The starting design was a 125-residue nanobody (VHH) modelled against a polyprenyl synthetase from Verrucomicrobiota, whose sequence here may be a single domain. Nothing was measured in a lab: the structures and the effect of every swap were computed by a prediction model.

Target sequence: MKTGELFSLSCELGGSLAGANTSETQALRRYGMALGTAYQIYDDCLDLFGTELESGKSLGTDIVGGKATLPILLLLEQSGPELFNKFEQMVTRWDSDKLNILQGWLSEFNILEQSKSCLSVFLDEACESLKAINDSDDRNVLELLPKFLAQQFDKLGVS

Starting nanobody: QVQLQESGGGLVQAGGSLRLSCAASGRTDMTYVTGWFRKAPGKEREFVAAILSVRDLTYYADSVKGRFAFSRDNAKNTVYLQMNSLKPEDTAVYYCVAAFFLRSGRSDEDDYAYWGQGTQVTVSS

Backbone model:
């Protein structure tokens, strides 16, 4: 189940059920898509920078299978030919012992900070979309979710 | 906020060639993946090809591998799909697609947030 799709659908349905007009419903859809995209970035970074025991076990097979998450794309965008070749060799012969090597490269290129910058673009978009909705207690609650997600992201990479 | 415009579809005899184009506009600086899906009558939409902006890595469905080729013109924000040795089975509406990233995989249509209007390709026997 995709978190971003769930956010978008939940926001749209909530607006429709509450009697929101067409403009407000479109704003809630935009909000849900932006916040959901930001959460997906967070979740993918949690897989790489989190401390969960199962983190990274299937990473190589996921990448070979076509998974291309934002932190990996950012790393590969900035890698030279030598690092790219090492990355390819590592993922095709992946085991969980190699996660530390990957994390070292992600740290060297400041990928966590760059991922935060991308996430923040979507958080700002989510906040901007709410300006089309009348000030209310419900709007104030929606304004808190981007801030909460930013706080959760800032916990990554802190030991 | 990404808009995709396909062109280059048409009618061609089996064995012939077409080149599809997809021009992107809007927030294209964060779309790392561009691709093509197709919808034939009576069939589900299926993955055709994808290109990553990173190192122009390209991927193809088995049914088109060796016959279709991707290329990109970064100056025009345009990708091209050269389709050679066309077969009647290639008849479909072809959709340009784009994504920021791929969480499930390149062949999962749900990963692609942006879709063009589609261009018809018809291959006569």
């Amino acid at each position: 189940m995709k978190t971003g799709e769930l956010f978008s659908l939940s926001c749209e349905l909530g607006g429709s059920l509450a009697g929101a007009n067409t403009s407000e419903t479109q704003a809630l859809r935009r909000y849900g898509m932006a916040l959901g995209t930001a959460y997906q970035i967070y979740d993918d970074c949690l897989d790489l920078f989190g401390t969960e025991l199962e983190s990274g076990k299937s990473l190589g097979t996921d990448i070979v299978g076509g998974k291309a998450t934002l932190p990996i794309l950012l790393l590969l965008e900035q890698s030279g030919p030598e690092l790219f070749n090492k990355f390819e060799q590592m993922v095709t012969r992946w085991d969980s012992d190699k996660l530390n090597i990957l994390q070292g490269w992600l740290s060297e290129f400041n990928i966590l900070e760059q991922s935060k910058s991308c996430l923040s673009v979507f958080l700002d978009e989510a906040c901007e979309s709410l300006k089309a909705i009348n000030d209310s207690d419900d709007r104030n609650v929606l304004e808190l979710l981007p801030k909460f997600l930013a706080q959760q992201f800032d916990k990554l990479g802190v030991s | 906020q990404v808009q995709l415009q396909e062109s280059g579809g048409g009618l061609v005899q089996a064995g012939g060639s077409l080149r599809l184009s997809c021009a992107a506009s809007g927030r294209t600086d964060m779309t790392y993946v561009t691709g093509w899906f197709r919808k034939a009558p009576g069939k589900e939409r299926e993955f055709v090809a994808a290109i990553l902006s990173v190192r122009d890595l390209t991927y193809y469905a088995d049914s088109v591998k060796g016959r279709f080729a991707f290329s990109r013109d970064n100056a025009k924000n345009t990708v091209y799909l050269q389709m050679n040795s066309l077969k009647p089975e290639d008849t479909a509406v072809y959709y340009c697609v784009a994504a920021f990233f791929l969480r499930s995989g390149r062949s999962d249509e749900d990963d692609y947030a942006y879709w063009g209007q589609g261009t018809q390709v018809t291959v006569s026997s």

Numbering runs sequentially along each chain and follows no antibody scheme. The nanobody sat on a mostly helical surface, using all three CDRs. In CDR3, Phe100 lay against target Phe122, Phe101 nestled between a target helix and the Thr69/Leu70 stretch, Leu102 paired with a target loop, and Arg103 met two aspartates. CDR1 placed Met30 on a hydrophobic patch and Tyr32 beside target Leu73, while CDR2 spread Val54, Arg55 and Leu57 along the target from Leu76 to Phe84. Binder Gln1 and Arg27 both reached target Glu125. Each candidate was built on, and compared with, the best design so far, called the template.

## Candidate 1: R103F

Binder Arg103 formed salt bridges with target Asp43 and Asp44 and leaned on Gln40. Swapping it for phenylalanine was predicted to weaken binding greatly. The ring kept only the Gln40 contact. Elsewhere, binder Phe101 lost target Thr37 and binder Val54 gained target Leu73. The likely cost was leaving two neighbouring carboxylates without their positive partner.

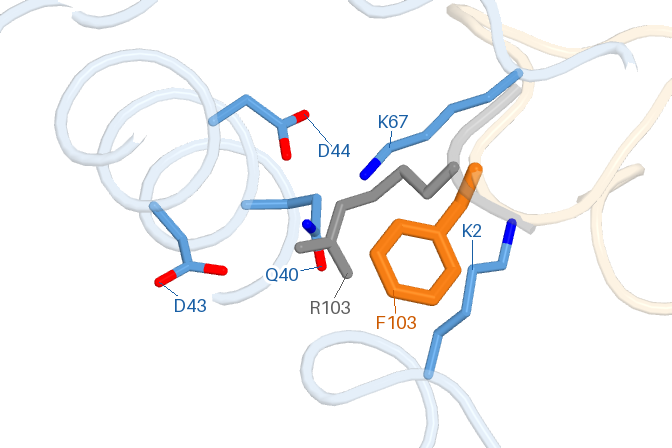
R103F near target Gln40, Asp43 and Asp44, with the old side chain in gray, the new one in orange and target residues in blue. The close-ups each come from a single predicted structure, whose polar contacts are dashed; the description keeps to bonds found in a majority of the models.

## Candidate 2: Y32F

Binder Tyr32 rested on target Leu73 and hydrogen bonded to Glu77. With phenylalanine there, the candidate was expected to be a much weaker binder. The ring touched target Leu70, Leu73 and Glu77, but the hydrogen bond was gone. This suggested that extra nonpolar contact was a poor substitute for a hydroxyl beside an acidic side chain.

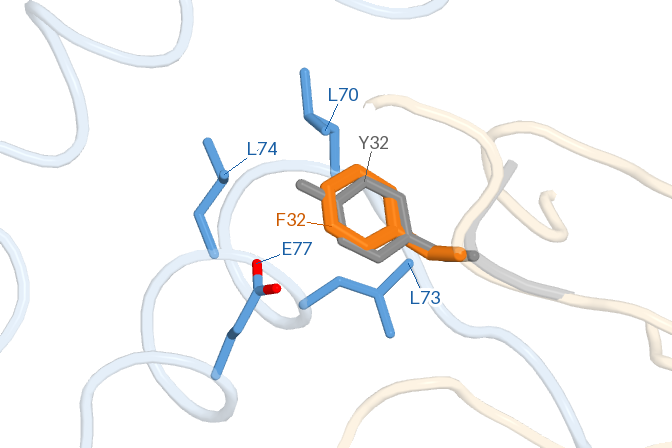
Y32F with target Leu70, Leu73, Leu74 and Glu77.

## Candidate 3: L102T

Threonine replaced binder Leu102, which lay against target Ala68 and shared a backbone-to-backbone hydrogen bond with it. The swap was expected to reduce affinity sharply. No reliable bound arrangement emerged, so there were no new contacts to read. Threonine has the same backbone groups, but its shorter, polar, beta-branched side chain may have covered Ala68 poorly or disturbed the shape of CDR3.

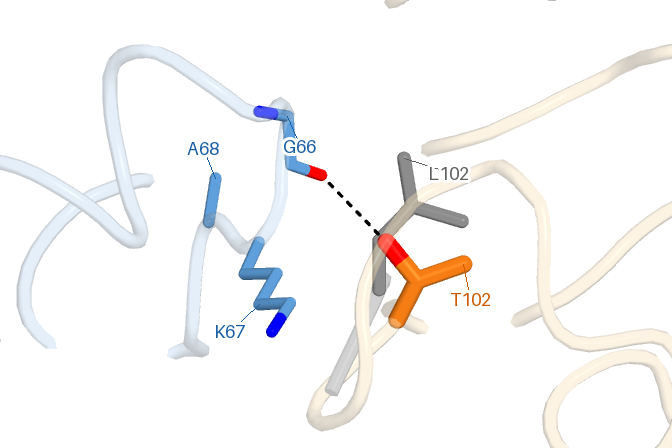
L102T beside target Gly66, Lys67 and Ala68.

## Candidate 4: M30L

Binder Met30 stretched across target Cys118, Val121 and Phe122. Leucine in its place was predicted to leave binding about the same, and the swap was not kept. Leu30 reached only Phe122 of that patch, binder Phe100 picked up target Thr37, and both binder links to target Glu125 disappeared. The position apparently tolerated another hydrophobic residue of similar size, and the Glu125 contacts seemed dispensable.

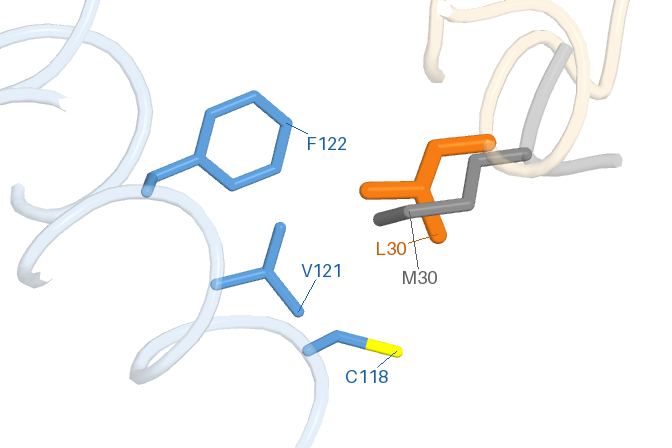
M30L against target Cys118, Val121 and Phe122.

## Candidate 5: F101Y

Binder Phe101 was surrounded by target Thr37, Gln40, Ile41, Thr69 and Leu70. Adding a hydroxyl to make tyrosine was predicted to weaken binding substantially. Tyr101 hydrogen bonded to target Asp44 and the Gln40 backbone but left Thr37 and Ile41. Among other shifts, binder Leu102 stopped pressing on target Ala68. Accommodating the hydroxyl probably moved the ring out of its seat, at a price the new hydrogen bonds did not repay.

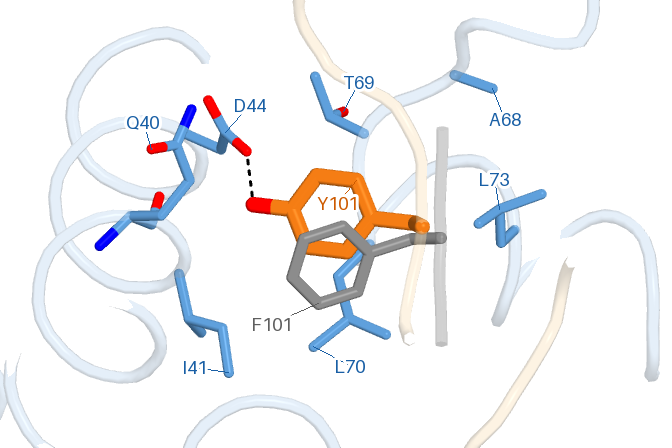
F101Y among target Gln40, Ile41, Asp44, Thr69 and Leu70.

## Candidate 6: L52F

Leu52 in the binder's CDR2 only grazed target Leu73. The phenylalanine version was expected to be a far weaker binder. Its ring did settle against target Ala68 and Leu73, but binder Gln1, Arg55 and Phe101 lost their respective contacts with target Glu125, Gly80 and Thr37. The added bulk may have acted as a wedge, improving local contact while displacing the rest of the interface.

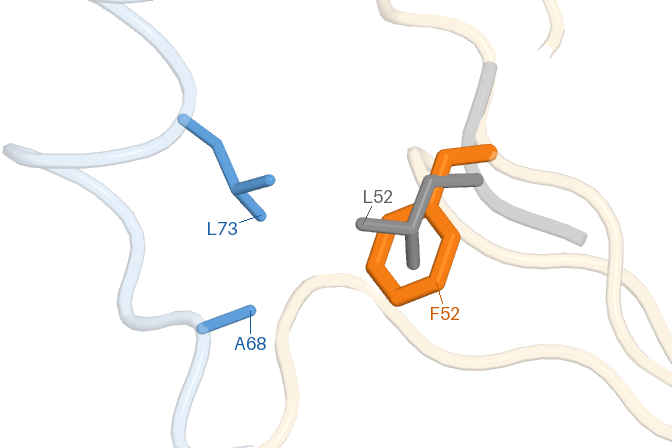
L52F next to target Ala68 and Leu73.

## Candidate 7: R55L

Binder Arg55 hydrogen bonded to the backbone of target Ser79 and Gly80 and lay along Phe84. A swap to leucine was expected to reduce affinity by a wide margin. The model could not place this nanobody with confidence. Leucine could in principle sit against an aromatic ring, so its inability to donate a side-chain hydrogen bond was a plausible cause.

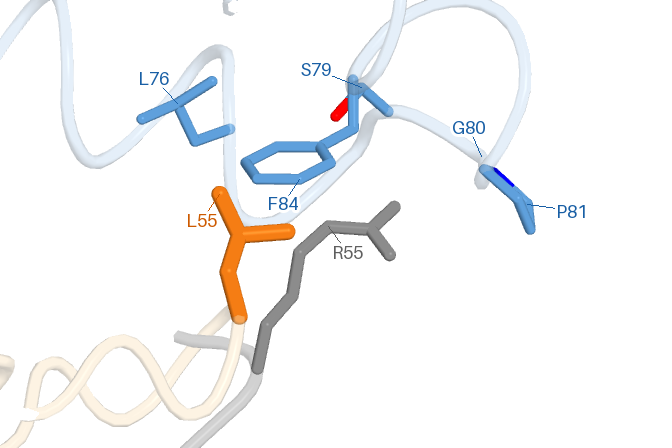
R55L with target Ser79, Gly80 and Phe84.

## Candidate 8: R55G

Glycine at the same binder position removed the whole side chain that had reached target Ser79, Gly80 and Phe84. This was predicted to weaken binding severely, and again the docking was too uncertain to interpret. Glycine may have loosened CDR2, but the similar result with leucine pointed to a shared deficit, the loss of a long, positively charged hydrogen bond donor.

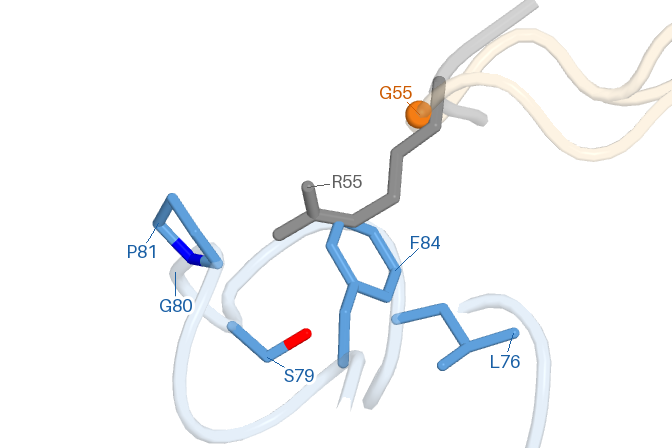
R55G near target Leu76, Ser79, Gly80 and Phe84.

## Candidate 9: R55K

Lysine was next to replace binder Arg55 at its site by target Ser79, Gly80 and Phe84. This candidate was expected to be a stronger binder, and it became the template, so later candidates carried R55K. Lys55 kept the hydrogen bond to the target Ser79 backbone. Binder Phe100 gained target Thr37, while binder Gln1 let go of target Glu125.

Retaining a flexible, charged donor probably separated lysine from leucine and glycine. The contacts did not clearly explain its advantage over arginine, though a small resettling of the interface may have contributed.

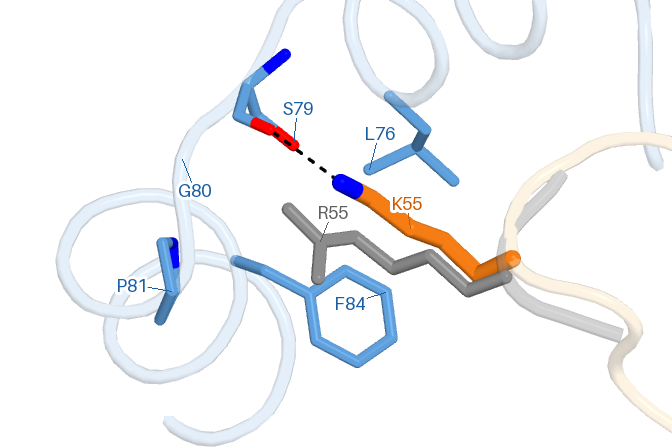
R55K beside target Ser79, Gly80, Pro81 and Phe84.

## Candidate 10: Y32F

In the new template, binder Tyr32 touched target Leu70 and Leu73, with no steady hydrogen bond to Glu77. Changing it to phenylalanine was expected to reduce affinity, though less than before. Phe32 touched the same two leucines, so the contacts left the drop unexplained. The hydroxyl was favored in both backgrounds, suggesting that its value went beyond that one hydrogen bond.

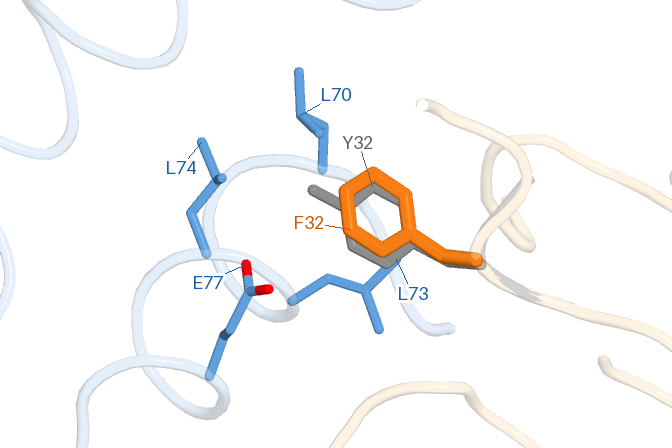
Y32F alongside target Leu70, Leu73 and Glu77.

## Candidate 11: F101I

Binder Phe101, now in contact with target Thr37, Gln40, Ile41 and Thr69, was changed to isoleucine. The swap was predicted to weaken binding. Ile101 reached only target Thr69 and Leu70, while binder Phe100 took up contacts with target Ile41 and Leu70. Isoleucine was probably too short to span the site, and the neighbouring ring may have compensated in part.

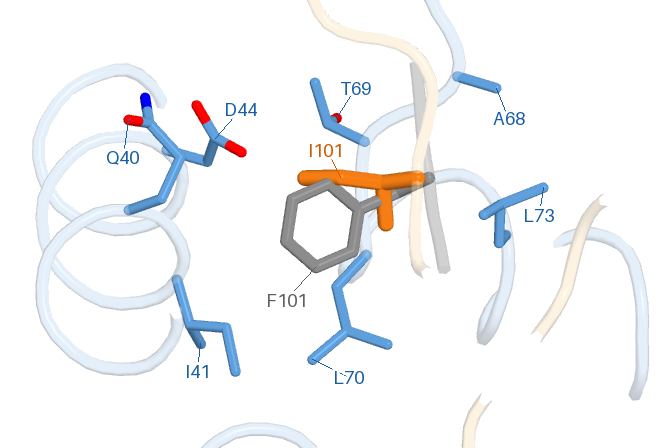
F101I with target Gln40, Ile41, Thr69 and Leu70.

## Candidate 12: G105A

Binder Gly105 brushed the target loop at Gly65, Gly66 and Lys67. With alanine there, the design was expected to be a weaker binder. Ala105 kept only a faint contact with target Gly65, and binder Tyr32, Phe100 and Arg103 lost packing against target Leu70, Thr37 and Asp44, respectively. Such scattered losses from one methyl group suggested that CDR3 relied on glycine's small size or backbone freedom.

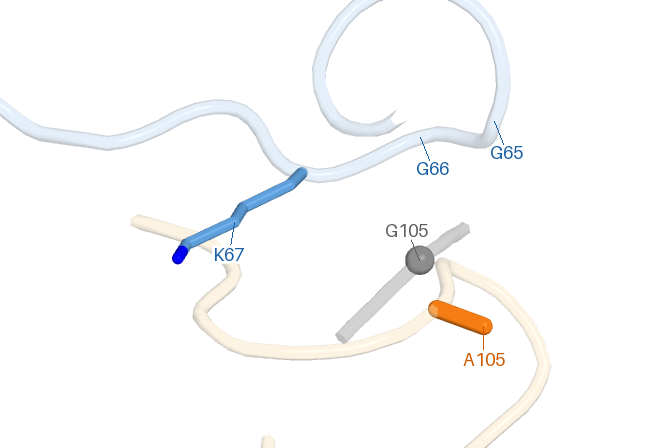
G105A by target Gly65, Gly66 and Lys67.

## Candidate 13: L57Y

Binder Leu57 rested against target Phe84. Tyrosine in its place was expected to reduce affinity. Tyr57 kept Phe84 and added packing and a hydrogen bond with target Glu88, while binder Asp110 gained contacts with target Met1 and Lys2. These gains did not account for the outcome. One possibility was that exposed polar contacts added little, since water competes for them, while the larger ring fitted less well.

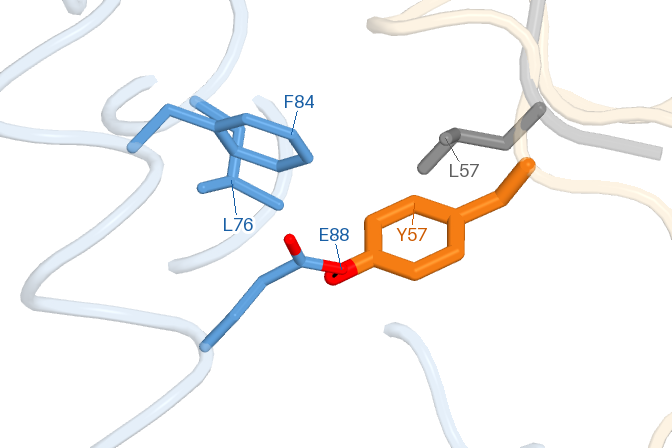
L57Y with target Leu76, Phe84 and Glu88.

## Candidate 14: L57G

The same binder leucine, the partner of target Phe84, was then swapped for glycine. This was predicted to weaken binding greatly. Gly57 made no lasting contact with the target. Since tyrosine had preserved the Phe84 contact and cost less, covering that ring seemed to matter, although extra backbone flexibility could also have played a part.

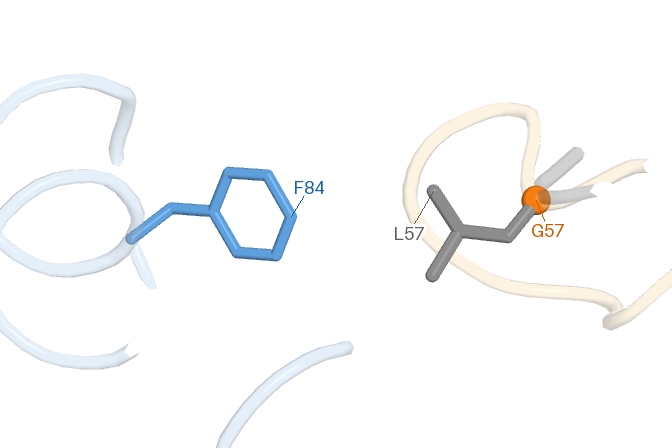
L57G opposite target Phe84.

## Candidate 15: L52W

Tryptophan replaced binder Leu52, which in this template lightly touched target Ala68 and Leu73. The result was expected to be a much weaker binder. Trp52 pressed on both residues, and binder Arg106 gained a hydrogen bond to the target Gly65 backbone. However, binder Leu57 came off target Phe84, and binder Phe101 lost target Thr37 and Thr69. As with phenylalanine, a large ring here appeared to push more valuable contacts apart.

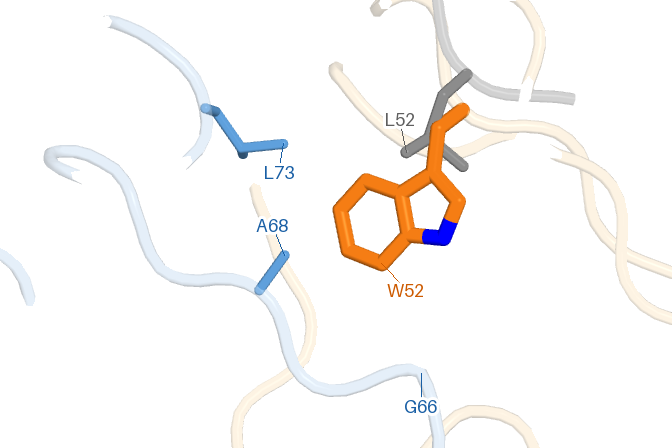
L52W near target Gly66, Ala68 and Leu73.

## Candidate 16: F101Y

Tyrosine was tried again, now alongside Lys55, in place of binder Phe101 and its contacts with target Thr37, Gln40, Ile41 and Thr69. Once more it was expected to reduce affinity sharply. Tyr101 made the same hydrogen bonds to target Asp44 and the Gln40 backbone, and again left Thr37 and Ile41. This time binder Leu102 lost both its packing and its backbone bond with target Ala68. The repeat supported the idea that the hydroxyl distorted how CDR3 sat.

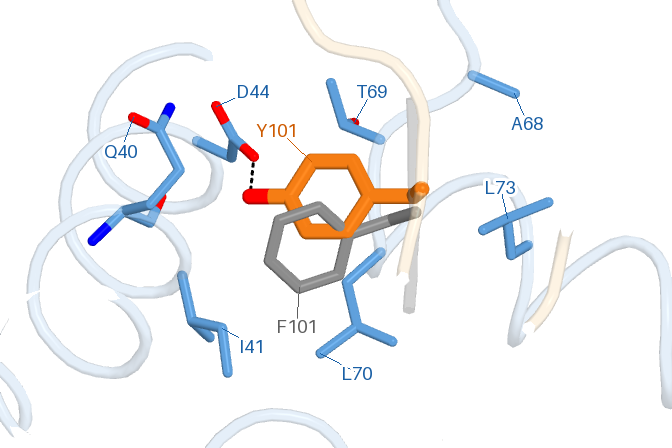
F101Y with target Gln40, Asp44, Ala68, Thr69 and Leu73.

## Candidate 17: A113N

Ala113, late in the binder's CDR3, made only glancing contact with target Met33. Swapping it for asparagine was predicted to strengthen binding, and the candidate became the template. Asn113 lay against Met33, and binder Phe100 also gained contact with that target residue. No new hydrogen bond to the target appeared, so the benefit probably came from fuller packing around the methionine.

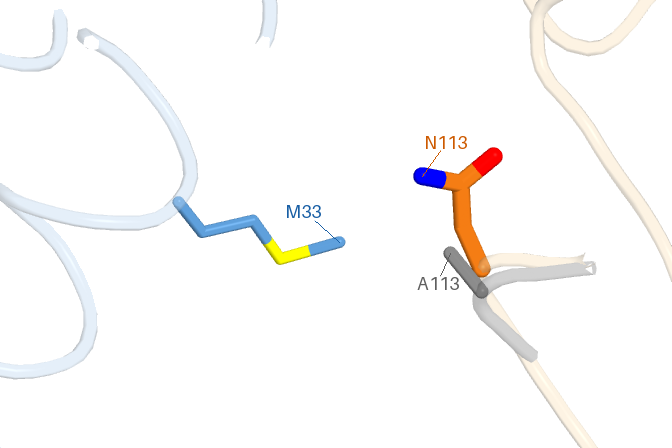
A113N beside target Met33.

## The resulting design

The best design overall was R55K+A113N, which had a confidently modelled interface and was expected to be a stronger binder than the starting nanobody.

Final sequence: QVQLQESGGGLVQAGGSLRLSCAASGRTDMTYVTGWFRKAPGKEREFVAAILSVKDLTYYADSVKGRFAFSRDNAKNTVYLQMNSLKPEDTAVYYCVAAFFLRSGRSDEDDYNYWGQGTQVTVSS

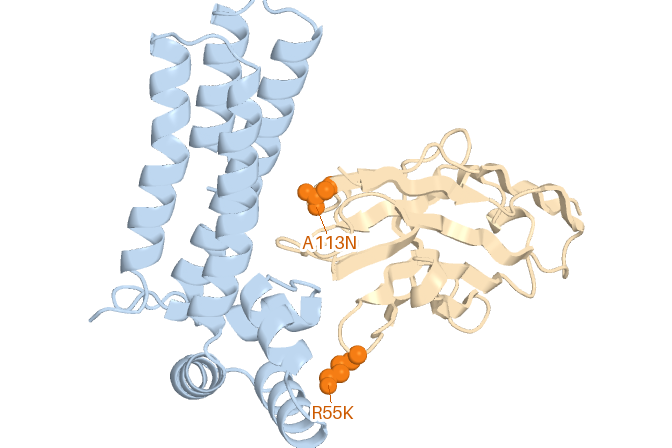
The whole final complex, with the target in pale blue, the binder in pale orange and the R55K+A113N side chains as orange spheres.

## What this target wants from a binder

The predictions favored a CDR3 with phenylalanine at 101 to span the site from target Thr37 and Ile41 to Thr69, leucine at 102 against target Ala68, arginine at 103 facing target Asp43 and Asp44, and glycine at 105. In the final model, binder Phe100, Asn113 and Tyr114 gathered around target Met33, where asparagine's extra reach was preferred to alanine.

In the other binder loops, the predictions favored tyrosine at 32, leucine at 57 to cover target Phe84, and a long, positively charged donor at 55 for the target Ser79 backbone, with lysine ahead of arginine. Binder position 30 accepted either methionine or leucine against target Phe122.

The swaps to avoid, by these predictions, were aromatic rings at binder position 52, tyrosine or isoleucine at 101, threonine at 102, alanine at 105, phenylalanine at 32, glycine or tyrosine at 57, and the uncharged replacements tried at 55 and 103. Several of these added contacts and were still predicted to weaken binding, often while disturbing packing elsewhere, so a new contact had to be judged together with what the rest of the interface gave up.